# Nanobody substitutions against a Paenibacillus PqqD family protein

Target, a PqqD family protein from an unclassified Paenibacillus: MKNKINKHLIVYEEDEEIILLNLVDNKFFALDFISSIFWKQINLEKENKEIVDYISKQFEVTKEQVQKDLEIFLRDLKKSGVIITE

Starting nanobody, numbered sequentially along the chain: QVQLVESGGGLVQAGDSLRLACAASGITDSISNMGWFRQAPGKEREYIARIISLLGGTYYADSVKGRYTISRDNAKNTAYLQMNSLKPEDTANYYCAAADDVFRRVGESQYDYWGQGTQVTVSS

Predicted starting complex, target first:
Amino acid sequence: MKNKINKHLIVYEEDEEIILLNLVDNKFFALDFISSIFWKQINLEKENKEIVDYISKQFEVTKEQVQKDLEIFLRDLKKSGVIITE
Amino acid sequence: QVQLVESGGGLVQAGDSLRLACAASGITDSISNMGWFRQAPGKEREYIARIISLLGGTYYADSVKGRYTISRDNAKNTAYLQMNSLKPEDTANYYCAAADDVFRRVGESQYDYWGQGTQVTVSS
Repeated sequence: MKNKINKHLIVYEEDEEIILLNLVDNKFFALDFISSIFWKQINLEKENKEIVDYISKQFEVTKEQVQKDLEIFLRDLKKSGVIITE
Repeated sequence: QVQLVESGGGLVQAGDSLRLACAASGITDSISNMGWFRQAPGKEREYIARIISLLGGTYYADSVKGRYTISRDNAKNTAYLQMNSLKPEDTANYYCAAADDVFRRVGESQYDYWGQGTQVTVSS
């Protein structure tokens, strides 16, 4: 399953943090270091399984923990309008 | 609704350690972000620490970095603040706060839920 990024976002990155600005409703969201890593993987248009595999290896955590965390992050991104899933 | 209840405050001496707990109850399965603030007498409320659900990512204010550790037990929906090497200037009312998403929070107006606070007093 692929996640579709809202094309009306401005993305600003500084010092391992990311700011997302939605141009349609002028809301912004800040991502800290960990959230930014998840965001960057999503922004590479990977399948969720590939994202889980990468983060699991990168941080030496179980795939089950990463899958749960990714689902939470995607839920929050969808709720905010940052991503769209069909 | 979510309710937050802080506990673990008290009177201690400089150099001591203390552990605060913040228990969340109600509809808590959406809580992705829990943080701690403190307010000393006559001062503005200070944002001191937070933890998010994503791999337990944390933030600490410079004033407590290296001395305080935030952690979370997701099964109990409880955040903990371990406070070591306490100083008289750490004397404050400590507040727990929570939010429904993992986005970075700065300042108190960006949190959805608040506890009533627990007093920590550090004597010299």

Nothing was measured in a lab, so every structure and outcome described here is a computer prediction.

## CDR2 beside the target's Asp32

The first candidate put threonine in place of the nanobody's Ile52 and outperformed the starting design in silico by a wide margin. Ile52 had only grazed the target's Asp32 and Ser35, and threonine made no lasting contact. Elsewhere, the nanobody's Tyr59 and Arg104 settled against Asp32, and its Val102 against the target's Asp76. A smaller, more polar residue may have let its neighbours seat better. This became the parent sequence.

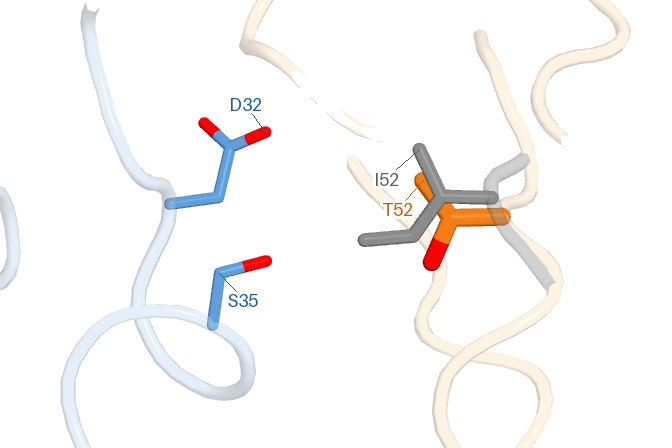
Threonine in place of Ile52 near the target's Asp32 and Ser35, with the old side chain gray, the new one orange and target residues blue. Throughout, dashed lines are the polar contacts of just the one model drawn; a bond that most other predictions lack is treated as absent in the text.

With leucine in place of the nanobody's Tyr59, the next candidate badly underperformed the parent sequence. Tyrosine had rested against the target's Asp32, whereas leucine found no stable partner, and the nanobody's Arg104 lost its packing and salt bridge with that aspartate. New hydrogen bonds to the target's Arg75, Asp76 and Lys79 did not compensate.

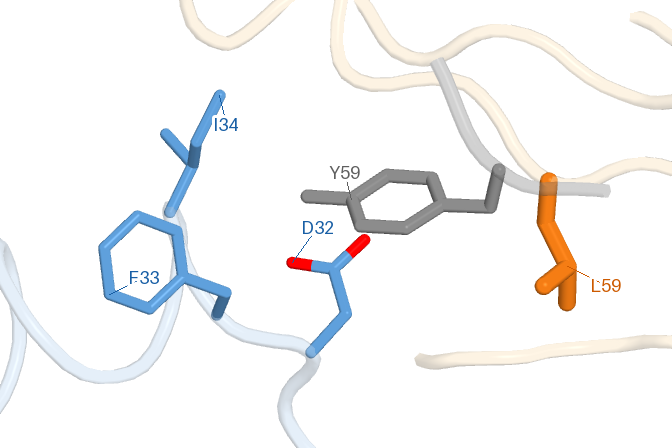
Leucine in place of Tyr59, with the target's Asp32, Phe33 and Ile34.

Methionine in place of Tyr59 also underperformed heavily. It merely brushed the target's Glu17, and Arg104 again let go of Asp32. Neither aliphatic side chain reproduced the tyrosine's contact, suggesting that its ring, its hydroxyl or both suit this polar spot.

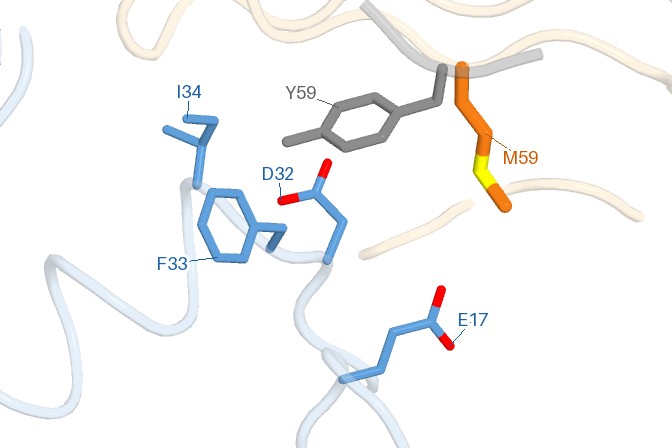
Methionine in place of Tyr59, with the target's Glu17, Asp32, Phe33 and Ile34.

## CDR3 and its flanking loops, from the target's Ala30 to Asp76

Histidine in place of the nanobody's Val102 gave a candidate that greatly underperformed. Valine had nestled against the target's Phe73 and Asp76, its backbone hydrogen-bonding to the latter. The histidine variant could not be placed reliably, so its contacts are unknown, but a larger, polar ring plausibly fits this site poorly.

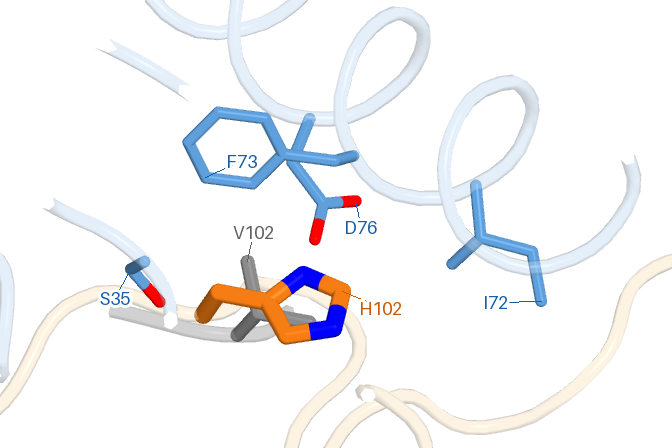
Histidine in place of Val102, with the target's Ser35, Ile72, Phe73 and Asp76.

Arginine in place of Asp101, together with asparagine in place of Arg104, underperformed by a large margin. Arg101 lay against the target's Asp76 as aspartate had. Asn104 kept the backbone hydrogen bond with the target's Ala30, but lost the packing there and the salt bridges to Glu17 and Asp32. The nanobody's Tyr59 and Val102 also lost packing, and its Ser32 traded a hydrogen bond to the target's Arg75 for one to Asp76. Either substitution could have caused this rearrangement.

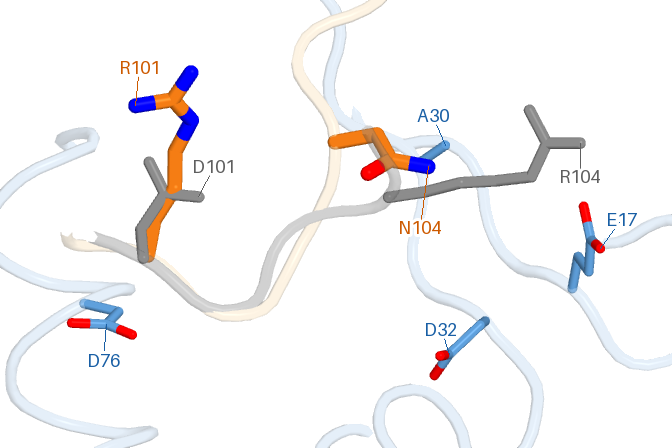
Asparagine in place of Arg104 and arginine in place of Asp101, with the target's Glu17, Ala30, Asp32 and Asp76.

A candidate carrying tyrosine in place of Leu55 and threonine in place of Asp100 likewise underperformed severely. Leu55 had sat among the target's hydrophobic Ile34, Phe38 and Phe59, with a backbone hydrogen bond to Asp69, while Asp100 only skimmed Arg75, Asp76 and Lys79. No trustworthy complex emerged. Crowding by tyrosine was a possible cause, though this pair could not establish it.

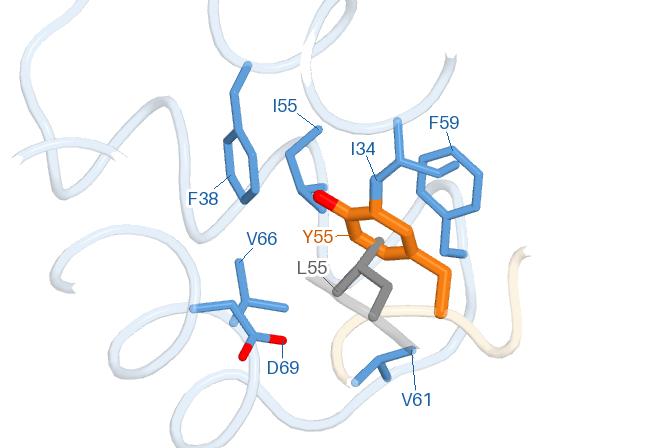
Tyrosine in place of Leu55, with target residues including Ile34, Phe38, Phe59 and Asp69.

Glutamate in place of Ser32 in CDR1, with serine in place of Arg104, outperformed the parent sequence. Where Ser32 had offered the target's Arg75 a hydrogen bond, the longer, charged glutamate formed a salt bridge and lay against both Arg75 and Ile72. Ser104 gave up the salt bridges to the target's Glu17 and Asp32 but kept the backbone bond and packing with Ala30, and the nanobody's Tyr59 gained a hydrogen bond to Asp32. Arginine at 104 was therefore dispensable in this setting, although the gain cannot be divided between the substitutions. Both were carried forward.

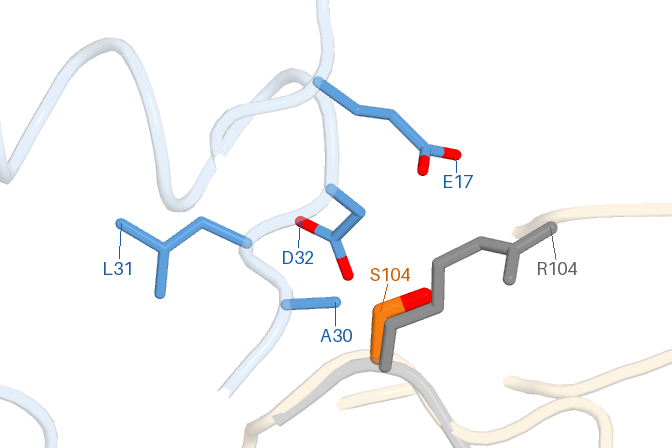
Serine in place of Arg104, with the target's Glu17, Ala30, Leu31 and Asp32.

## The target's Phe38 and Phe73 and the surrounding rim

The candidate with arginine in place of the nanobody's Leu54 underperformed the new parent sequence by a long way. Leucine had fitted against the target's Ser35, Phe38 and Phe73, and with arginine the binding arrangement became uncertain. A long, charged side chain probably sits poorly on this largely aromatic surface.

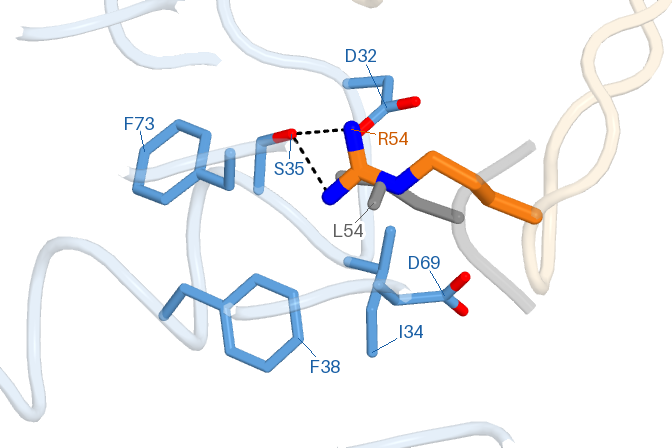
Arginine in place of Leu54, with target residues including Ser35, Phe38 and Phe73.

Threonine in place of Asp100, this time alone, matched the parent sequence in silico and was not kept. The backbone hydrogen bond to the target's Arg75 gave way to glancing contact with Arg75, Asp76 and Lys79. This tolerance pointed to Tyr55 as the likelier problem in the earlier pair, albeit on a different parent sequence.

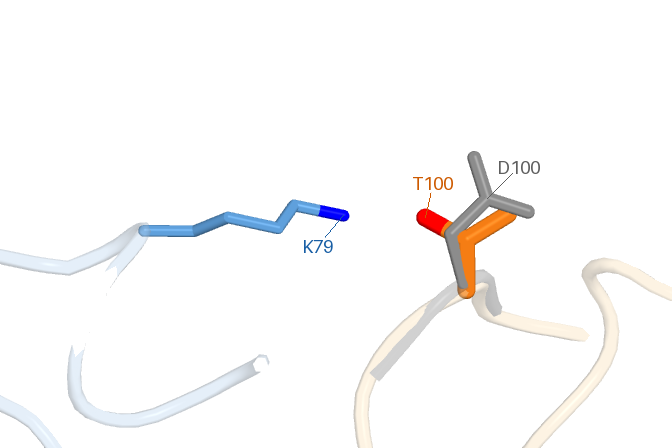
Threonine in place of Asp100, with the target's Lys79.

Combining serine in place of Arg50 with threonine in place of Asp101 produced a candidate that underperformed sharply. Arg50's salt bridge and packing with the target's Asp32 vanished, and Thr101 hardly reached Asp76. The nanobody's Tyr59 lost its hydrogen bond to Asp32, and its Leu55 slipped off Phe38. New salt bridges to the target's Lys79 and Glu17 did not make up the difference. Leaving Asp32 without its charged partner seems a likely cost, but neither substitution was tested alone.

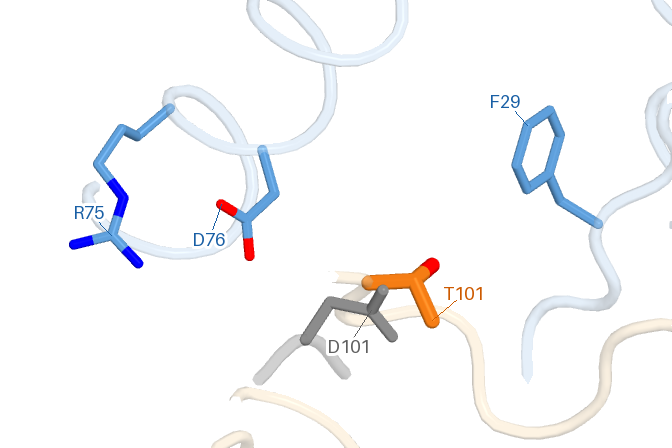
Threonine in place of Asp101, with the target's Phe29, Arg75 and Asp76.

Threonine in place of Leu54 plus tryptophan in place of Phe103 also greatly underperformed. Thr54 touched the target's Asp69 but left Ser35, Phe38 and Phe73. Trp103 retained phenylalanine's contacts with the target's Phe29, Leu31, Asp76 and Leu77, losing Ser80. The nanobody's Leu55 also parted from the target's Phe59, and its Tyr59 from Asp32. Threonine appeared too short for the aromatic patch, while tryptophan's own effect remained unresolved.

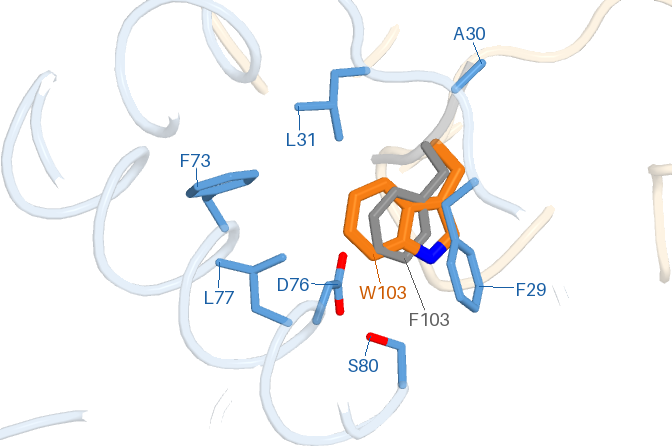
Tryptophan in place of Phe103, with target residues including Phe29, Leu31, Leu77 and Ser80.

On its own, serine in place of Leu54 underperformed drastically, and no dependable complex was predicted. Serine lacks the nonpolar bulk that leucine had laid against the target's Phe38 and Phe73. Taken with the arginine result, this suggested a need for a hydrophobic side chain of suitable size.

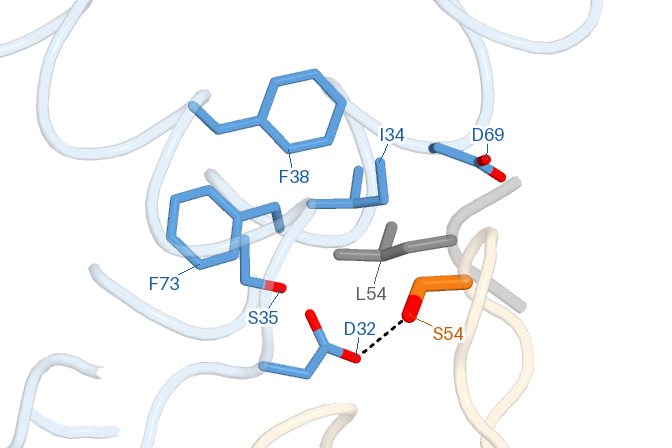
Serine in place of Leu54, with target residues including Ser35, Phe38 and Phe73.

## The CDR2 tip and its supporting contacts

Glycine in place of Ser53, paired with tyrosine in place of Leu55, strongly underperformed the parent sequence. Ser53 had been only a light contact for the target's Asp69 and Ile72, whereas Leu55 occupied the patch formed by Ile34, Phe38 and Phe59. As with the previous Tyr55 candidate, the nanobody's position was unresolved. That was consistent with tyrosine being too bulky or polar here, though glycine may also have loosened the loop.

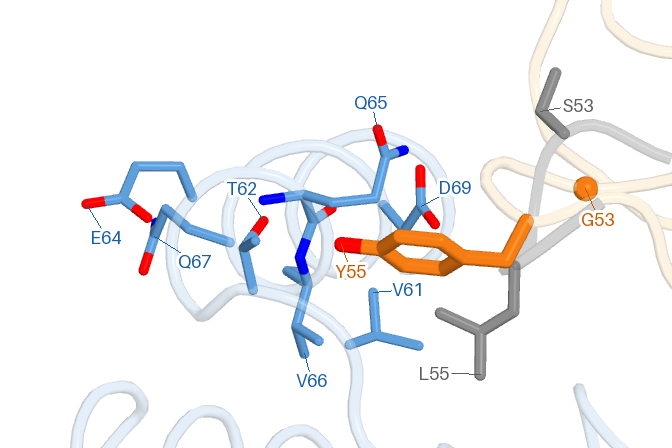
Tyrosine in place of Leu55 and glycine in place of Ser53, laid onto the earlier design's pose, with target residues including Val61, Gln65, Val66 and Asp69.

With serine in place of Gly56 and alanine in place of Gly57, the candidate outperformed the parent sequence. Position 56 stayed clear of the target, but Ala57 rested against the target's Ile34, which glycine had scarcely touched, and the nanobody's Leu55 now reached Val61 too. The added methyl group plausibly extended the hydrophobic contact, and replacing the glycines may have steadied the loop. The pair entered the parent sequence together.

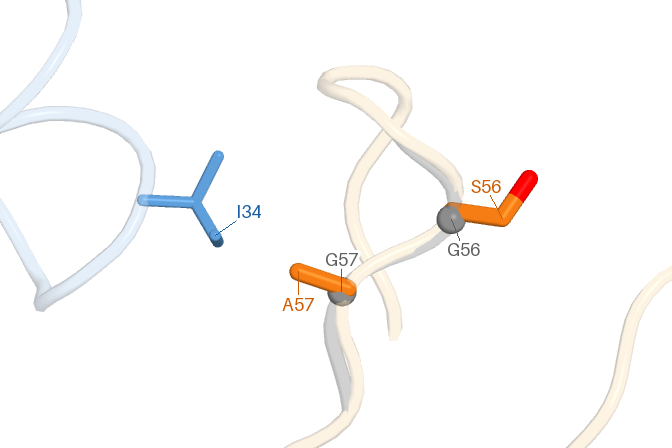
Alanine in place of Gly57 and serine in place of Gly56, with the target's Ile34.

Arginine in place of Ser53 with methionine in place of Leu54 underperformed this parent sequence by a wide margin. Like serine, Arg53 only skirted the target's Gln65, Asp69 and Ile72. Met54 kept Phe38, Asp69 and Phe73 but lost Ser35, while the nanobody's Glu32 lost packing and its Asp100 a backbone bond, both with the target's Arg75. Leucine's branched shape may matter as well as its hydrophobicity, but Arg53 could equally have been responsible.

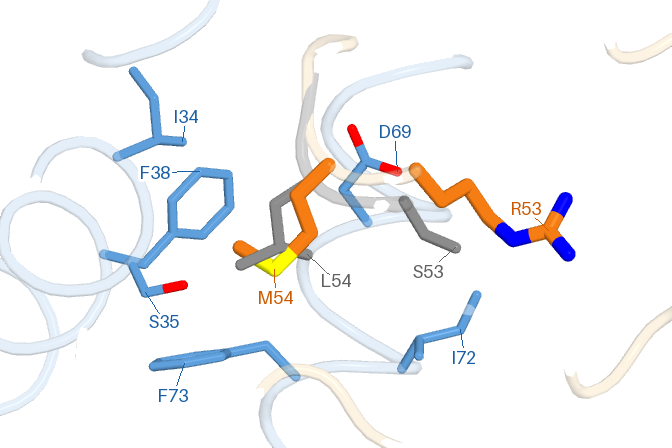
Methionine in place of Leu54 and arginine in place of Ser53, with target residues including Ser35, Phe38, Asp69 and Phe73.

Threonine in place of Asp100 and glutamate in place of Ser109 left the candidate about level with the parent sequence, which was retained. Thr100 preserved the hydrogen bond to the target's Arg75, a backbone interaction that needs no particular side chain. Position 109 did not engage the target before or after.

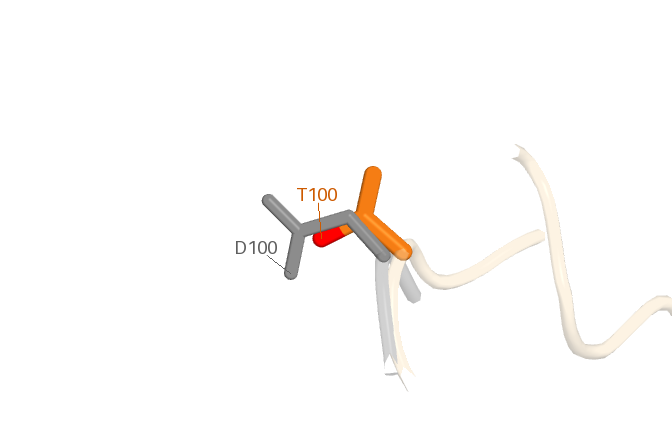
Threonine in place of Asp100, with no target residue close enough to be drawn.

Asparagine in place of Ser53, alongside glutamate in place of Asp101, underperformed, though less severely than the other losing candidates. Asn53 remained marginal beside the target's Asp69 and Ile72, and Glu101 still lay against Asp76. Elsewhere, the nanobody's Glu32 and Asp100 loosened their hold on the target's Arg75, and its Leu55 lost Val61. The local contacts did not explain these wider losses.

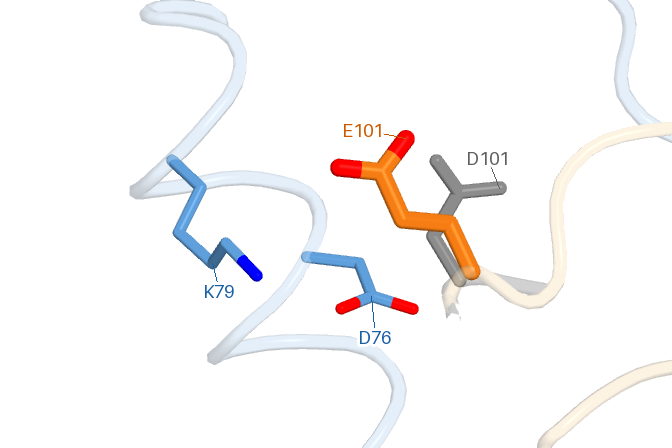
Glutamate in place of Asp101, with the target's Asp76 and Lys79.

## What this target wants from a binder

The best design carried Glu32, Thr52, Ser56, Ala57 and Ser104. It far outperformed the starting nanobody in silico, with a confidently predicted interface.

Final sequence: QVQLVESGGGLVQAGDSLRLACAASGITDSIENMGWFRQAPGKEREYIARITSLLSATYYADSVKGRYTISRDNAKNTAYLQMNSLKPEDTANYYCAAADDVFSRVGESQYDYWGQGTQVTVSS

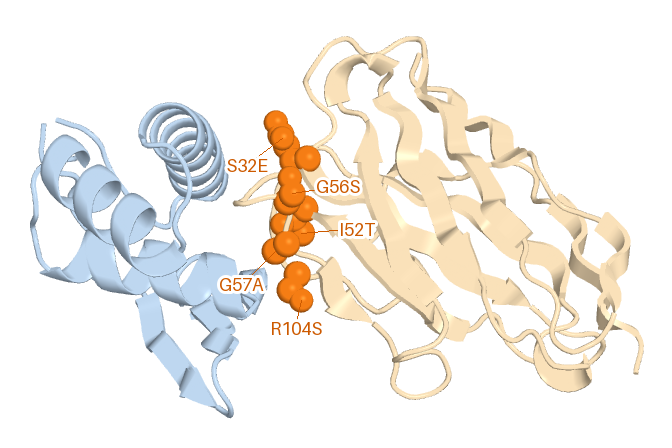
The whole final complex, with the target pale blue, the nanobody pale orange and side chains that differ from the start as orange spheres.

The predictions favored a hydrophobic core built on the nanobody's Leu54, against the target's Phe38 and Phe73, and Leu55, against Ile34, Phe38, Phe59 and Val61, with a small Ala57 beside Ile34. In CDR3 they favored compact Val102 against Phe73 and Asp76, and retained aromatic Phe103 against Phe29, Leu31 and Leu77.

Around that core, they favored the nanobody's Arg50 and Tyr59 meeting the target's Asp32, threonine over isoleucine at nearby position 52, and an acidic CDR1 residue facing the target's Arg75. Serine sufficed at 104, where the backbone bonded to the target's Ala30, and position 100 tolerated threonine.

The clearest substitutions to avoid were arginine or serine at 54, leucine or methionine at 59, and histidine at 102. Tyrosine at 55, serine at 50, tryptophan at 103 and changes at 53 or 101 were disfavored only in pairs, so the case against each is less certain.